Side-chain requirements of a minibinder against an HNH nuclease domain

The target is an HNH nuclease domain-containing protein from Coriobacteriales, of which the sequence used here may be a single domain.

Target sequence: MIVPRYDWELDALLREQRKRNGHDRAFYNSARWRRLRARVLAEFHGESQYELGLEPSRYVPAETVHHVMHVDEYPGWALSEFALDADGNLIRNLIPLSHAAHDIAHGRFGKNVRAQAALTDEMW

The starting design is a helical minibinder of 65 residues: QSDEERAELLVEALFGDASEEEREEIKRRYSPKLAREIFDAVMKSPAKSAEEAVEIVKKVLKKNQ

Here is the predicted structure of the unmutated complex.
Amino acid sequence: MIVPRYDWELDALLREQRKRNGHDRAFYNSARWRRLRARVLAEFHGESQYELGLEPSRYVPAETVHHVMHVDEYPGWALSEFALDADGNLIRNLIPLSHAAHDIAHGRFGKNVRAQAALTDEMW
Amino acid sequence: QSDEERAELLVEALFGDASEEEREEIKRRYSPKLAREIFDAVMKSPAKSAEEAVEIVKKVLKKNQ
């Protein structure tokens, strides 16, 4: 496996865009992101990965591609399928999810403290 | 996955363009406890290049001597 490289130029670019615009819309509308998102969705057959891990497993369409390393905290990982997490583990960074699964993951990664540790231990 | 393998991944991932001396110092001083501190210091800083990130890491390493 090729070791992912943190993109310091992308980091600086996205931080400047957010400072100027107040949001990350330019990134999410970019051709680079849209092409990567489409490729990741195709790789996973358009299926939300959370529900595939349930018992019983469920096939649910993905509506988004989730960044495990949040773009606002780690902009240099924003265009990387793999990343290094804060504990030094190589992880899959871009994960297709349903809207419902994304809300669960966002609550676990967001500023809601109760969900955050459990998500790190649940590899999907 | 040994501490050496984790240090190699961290250095390659974050500091691939740093000098060989700086890369070896980070690898030699690495521990899992420092990985978190290095991430926090570097990723929350205004670093705009690998070189600026290395300078931040050097400060973390000196602080933990």

The site combines the target's N-terminal segment, from V3 to R15, with Y74, W77 and the strands and loop from L84 to L90. Nothing here has been made or assayed, and all structures and binding outcomes are computed. Each variant is built on the template, the best design so far, which is initially the starting design. Edits always refer to binder residues.

The first variant is E12K/A35E. Binder E12 lies against target V3 and holds target R5 through a salt bridge and a backbone hydrogen bond, while A35 only grazes target A86 and D87. The predicted affinity falls far below the template's, and no reliable binding mode emerges. Charge repulsion is a plausible cause, since the edits would put lysine beside an arginine and glutamate beside an aspartate.

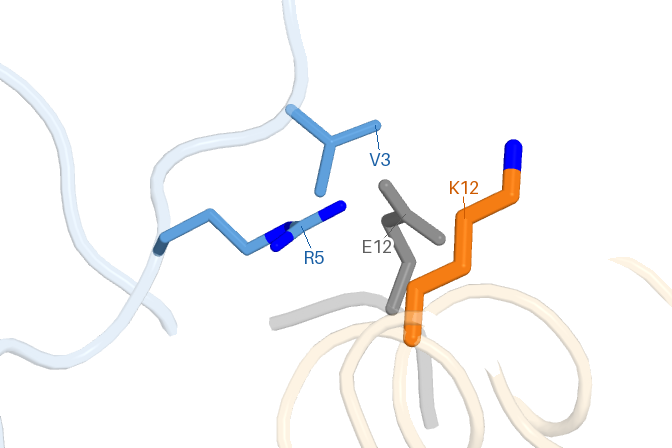
E12K overlaid on the template's pose near target V3 and R5, with the old side chain gray, the new one orange and target residues blue. The close-ups each come from a single predicted structure, whose polar contacts are dashed; only those that persist from model to model count as bonds in the text.

In L9K/A50Y, the leucine being replaced rests on target V3, and the alanine lightly brushes target W8. Modelled engagement of the target is sharply reduced, leaving the binder's position uncertain. Lysine may suit a nonpolar contact poorly, or tyrosine may be too large beside the tryptophan.

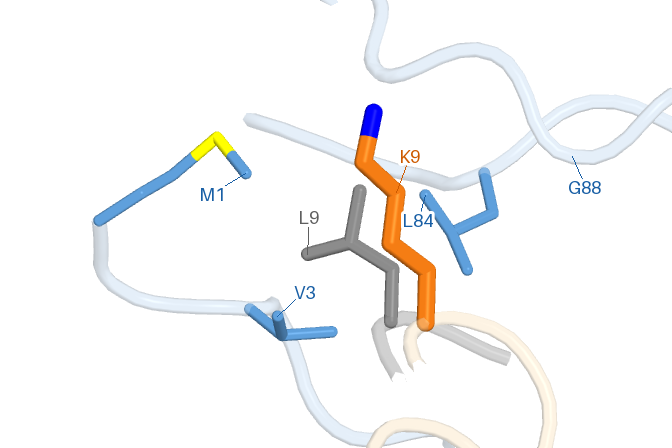
L9K with target M1, V3, L84 and G88.

A13L/F39W enlarges two residues. Binder A13 makes a backbone-to-backbone hydrogen bond with target Y6 and touches target L84, while F39 covers target L84, D85 and A86. The pair is predicted to impair binding severely, and the complex cannot be placed with confidence. Backbone pairing requires a close approach, which extra bulk could prevent.

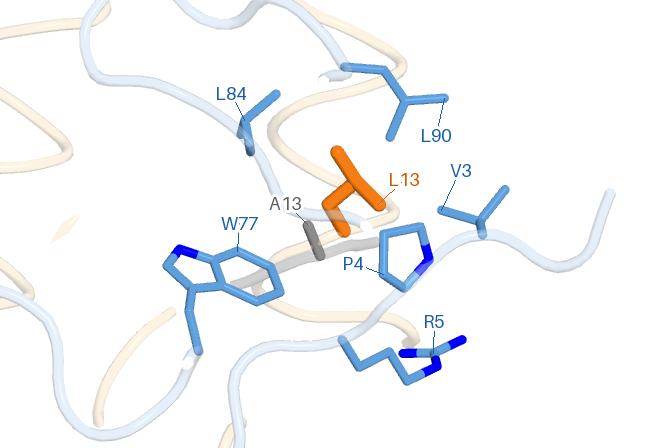
A13L among target V3, P4, R5, W77, L84 and L90.

Q1L/A13V changes the same alanine, along with a terminal glutamine that scarcely reaches target N89. The computed effect is strongly affinity-reducing, again without a dependable pose. Because binder Q1 contributes so little contact, suspicion falls on position 13, where even valine may be too big.

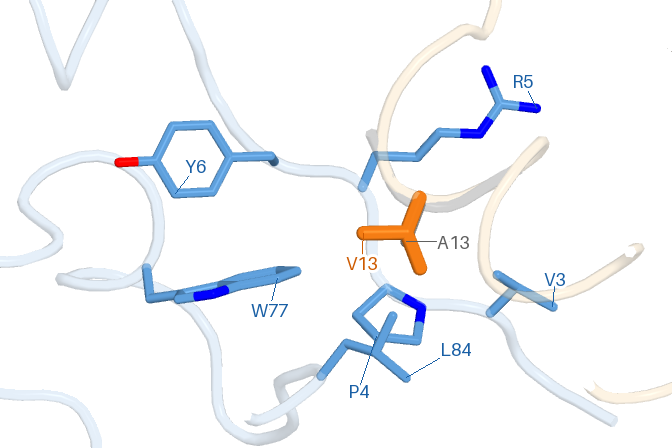
A13V among target V3, P4, R5, Y6, W77 and L84.

S49N/A50L alters neighbouring residues at the start of the binder's fourth helix, both at the very edge of target W8. The prediction is a large improvement on the template. Binder L50 now packs against W8, whereas N49 remains marginal. Elsewhere, binder A35 gains contact with target D87, and binder K48 leaves target A12. Leucine probably helps by covering the indole ring better than alanine can, although the edits are not tested separately. This variant becomes the template, and both edits are carried forward.

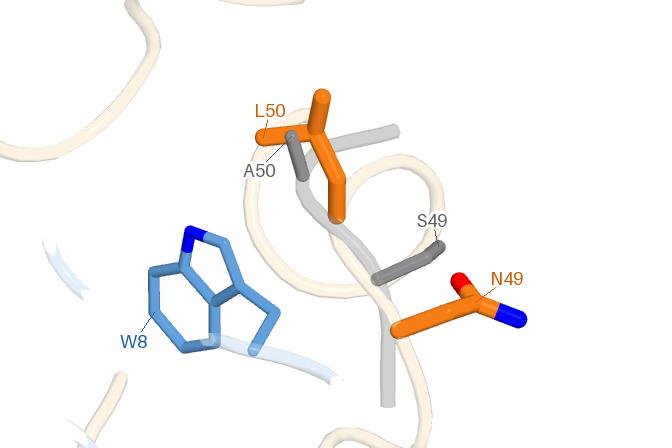
S49N and A50L beside target W8.

The next variant is L10V/R36N. In the template, binder L10 sits on target L84, and R36 forms a backbone hydrogen bond with target A86 and a salt bridge with target D87. Predicted affinity trails the template's by a wide margin. V10 still meets L84, and binder M43 picks up target W77, but N36 hardly reaches A86 or D87. The loss may reflect the weaker hold on that loop, the smaller side chain at position 10, or both.

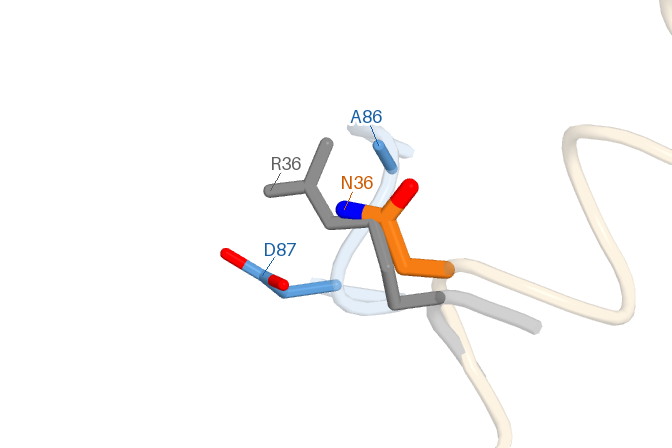
R36N beside target A86 and D87.

A13M/M43T replaces the alanine paired with target Y6, and a methionine that lies on target Y6 and Y74 and hydrogen-bonds through its backbone to target R15. Engagement is predicted to be much poorer, with no trustworthy pose. Methionine could crowd position 13 despite its flexibility, and threonine is probably too short to cover the tyrosines.

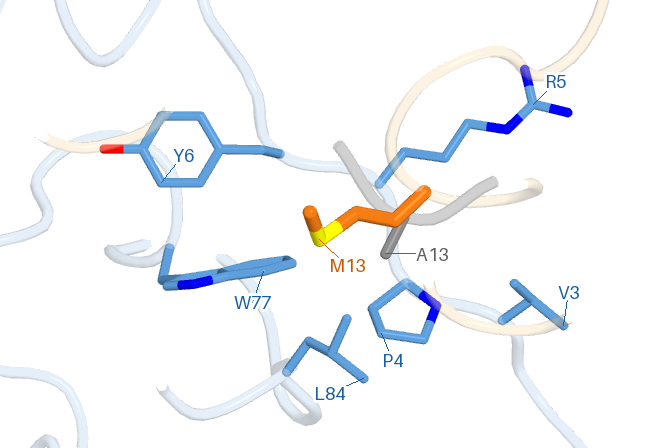
A13M among target V3, P4, R5, Y6, W77 and L84.

A35T/F39T acts on the third helix, where binder A35 touches target D87 and F39 spans target L84 to A86. In the model these edits greatly weaken binding, and no clear arrangement is found. Threonine offers little of phenylalanine's nonpolar surface, and two β-branched residues may also destabilize the helix.

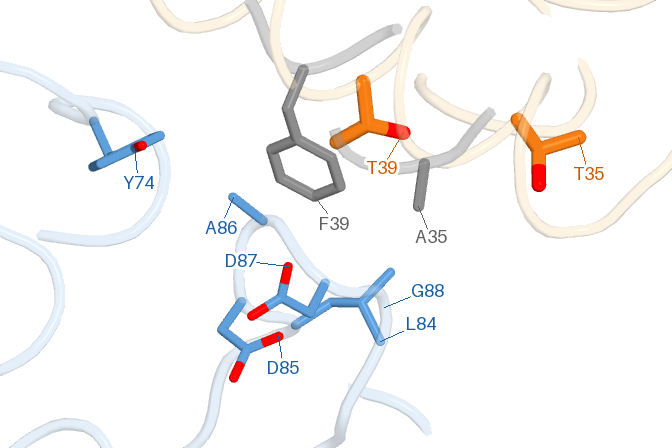
A35T and F39T overlaid on the template's pose near target Y74 and L84 to G88.

D17I/A35L changes the aspartate that forms a salt bridge with target R5, and the alanine next to target D87. The pair is computed to lower affinity steeply, and the pose is unresolved. Both edits would set a hydrophobic group against a charged one, and isoleucine cannot replace the ion pair.

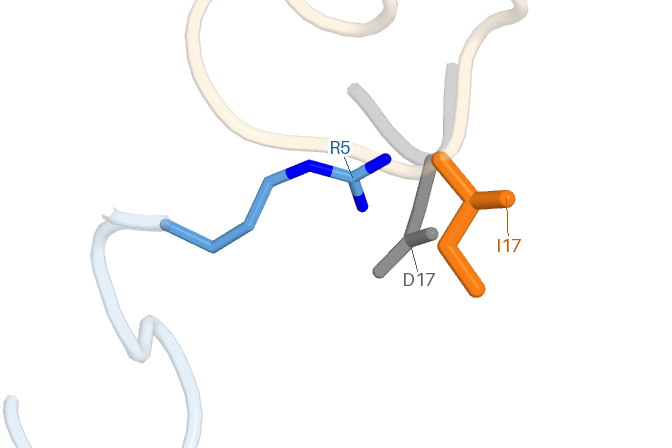
D17I overlaid on the template's pose beside target R5.

In L9Q/E12Y, the original leucine fits among target V3, L84 and L90, and the glutamate pairs with target R5. The result is a major predicted regression, without a credible complex. Glutamine would bring polarity to a hydrophobic cluster, and tyrosine lacks the charge that complements R5, so either could be responsible.

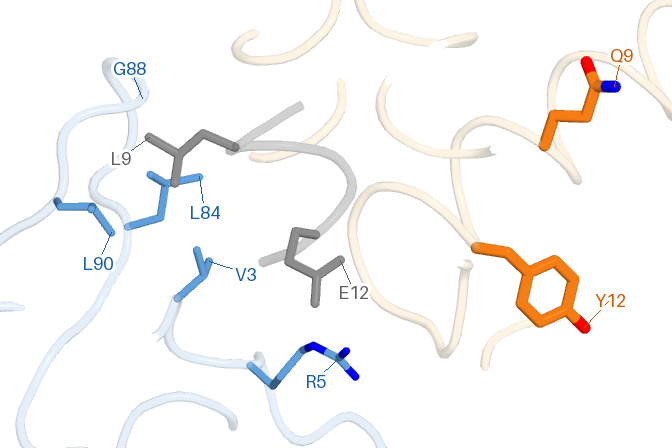
L9Q and E12Y overlaid on the template's pose near target V3, R5, L84, G88 and L90.

L14D/L50F involves both binder leucines near target W8. L14 rests on target Y6 and makes a backbone hydrogen bond to W8, while L50 lies against the W8 side chain. Expected affinity is far lower than the template's, and the binder adopts a different pose. D14 now contacts target R5, including a hydrogen bond between backbones, and F50 moves to target M69 and D85. These contacts apparently fail to compensate for the original packing on aromatic residues.

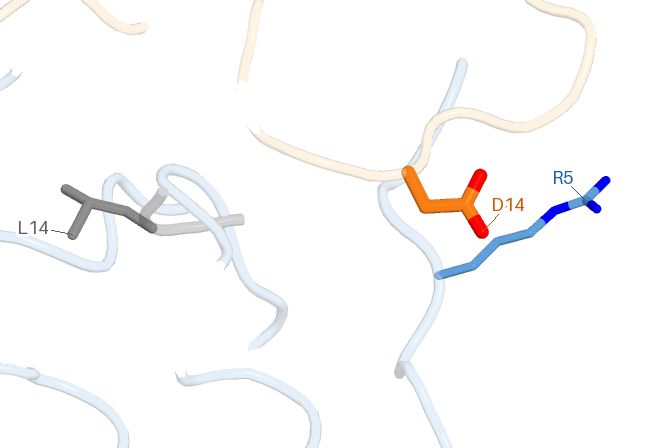
L14D beside target R5, with the template laid onto the variant's pose.

A13R/L50F combines the same replacement of the leucine on target W8 with an edit to the alanine against target Y6 and L84. Computed engagement drops heavily, and the binding mode is left undetermined. A long, charged arginine seems ill suited to the close fit at position 13, though phenylalanine at position 50 may share the blame.

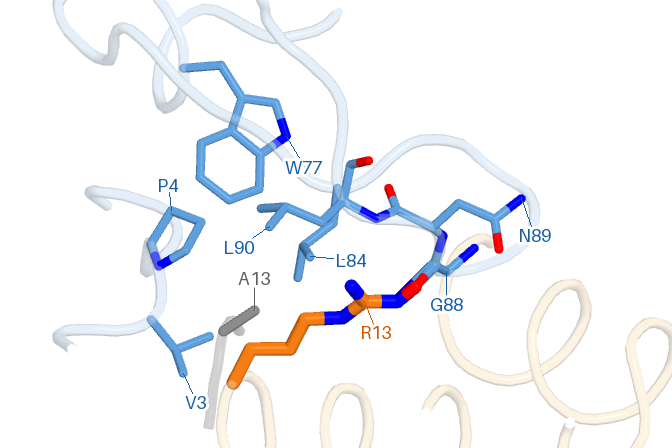
A13R among target V3, P4, W77, L84, G88, N89 and L90.

L9R/V60I changes the leucine in the target's V3, L84 and L90 cluster, and a valine with no persistent target contact. It is predicted to bind much less well. Binder R9 still touches V3 and L84 and adds a hydrogen bond to the backbone of target G88, but it loses L90. Binder L14 gains packing on target W8. However, the binder's R6, A35 and F39 lose their contacts with target N89, D87 and L84, respectively. Accommodating the charge seems to disturb more than the new bond repays.

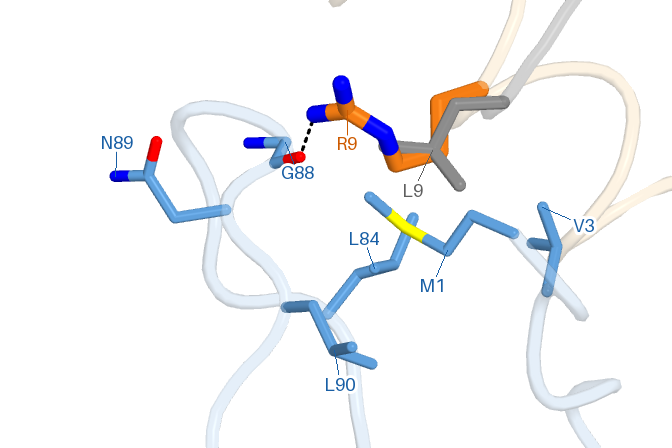
L9R with target M1, V3, L84, G88, N89 and L90.

In R6T/N49V, the outgoing arginine hydrogen-bonds to target N89 and the backbone of target D87, while the asparagine only skims target W8. The calculation marks the pair as strongly affinity-reducing and yields no convincing pose. Threonine is probably too short to reach the loop, and valine may provide a poorer start to the fourth helix.

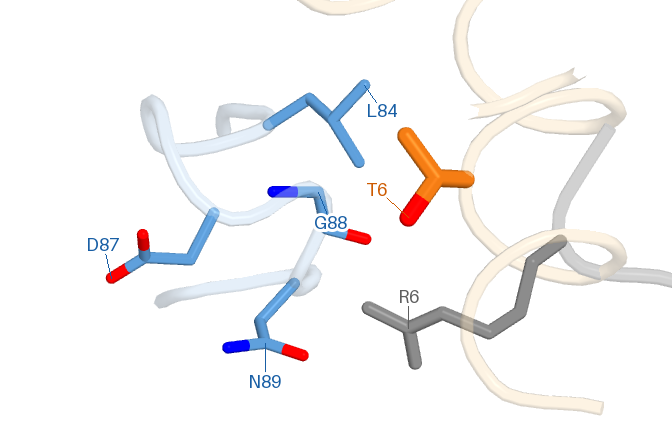
R6T overlaid on the template's pose near target L84, D87, G88 and N89.

A13Y/D17L replaces the alanine paired with target Y6 and the aspartate paired with target R5. Modelled binding falls well behind the template's, and the binder has no well-defined placement. A bulky ring at a close backbone contact and the removal of a salt bridge are both likely costs.

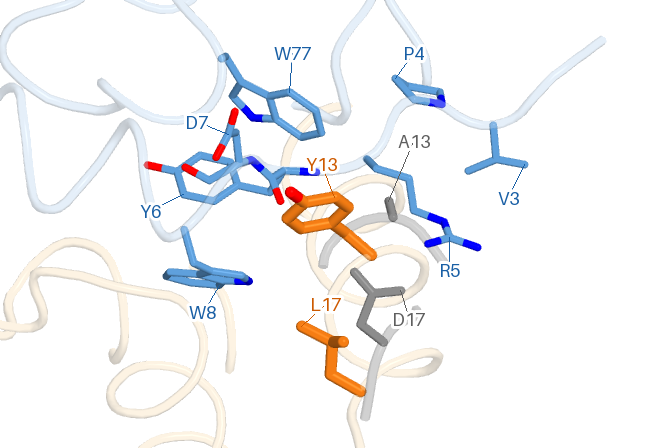
A13Y and D17L overlaid on the template's pose near target V3 to W8 and W77.

R6K/L10F changes the arginine bonded to target D87 and N89, and the leucine on target L84. Its predicted affinity exceeds the template's. Binder K6 keeps the arginine's hydrogen bonds, and F10 stays on L84. Binder L14 gains target W8 and W77, and binder F15 also reaches W8. In exchange, binder A35 and R36 give up their packing and salt bridge with D87, and binder F39 leaves L84. The larger ring may settle the first helix more snugly against the tryptophans, but neither edit can be credited alone. Both are retained.

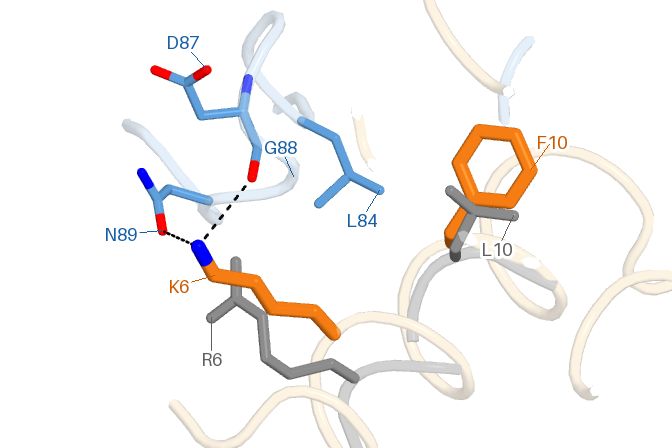
R6K and L10F with target L84, D87, G88 and N89.

The best design overall is therefore R6K/L10F/S49N/A50L. It has a confidently modelled interface and is predicted to bind far better than the starting design.

Final sequence: QSDEEKAELFVEALFGDASEEEREEIKRRYSPKLAREIFDAVMKSPAKNLEEAVEIVKKVLKKNQ

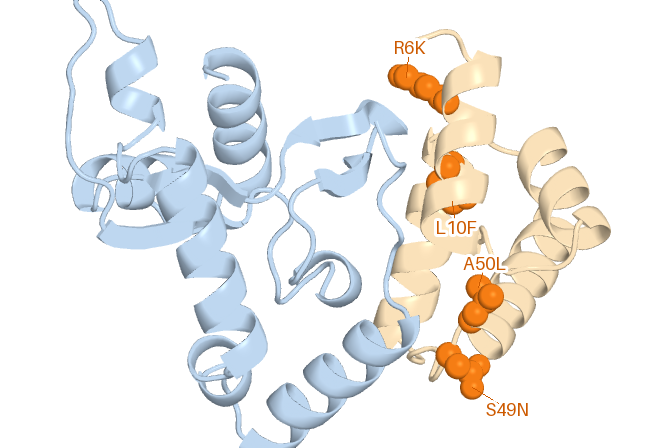
The final complex, with the target pale blue, the binder pale orange and the side chains that differ from the start as orange spheres.

Because every variant carries two edits, preferences at single positions remain inferences. The predictions favor a binder whose first helix carries most of the interface. It has a long hydrogen-bond donor, lysine or arginine, at position 6 for the target's D87 backbone and N89. Leucine at 9 and a large hydrophobic residue at 10 cover the target's V3, L84 and L90 cluster. Acidic residues at 12 and 17 complement target R5, and alanine at 13 permits backbone pairing with target Y6. Around target W8, the predictions favor nonpolar packing from binder L14, F15, F39, V42, L50 and A53, with leucine at 50 rather than a large aromatic residue. They argue against enlarging position 13, placing polar or charged groups at 9 or 14, shortening position 6, replacing F39, or removing either acidic partner of target R5.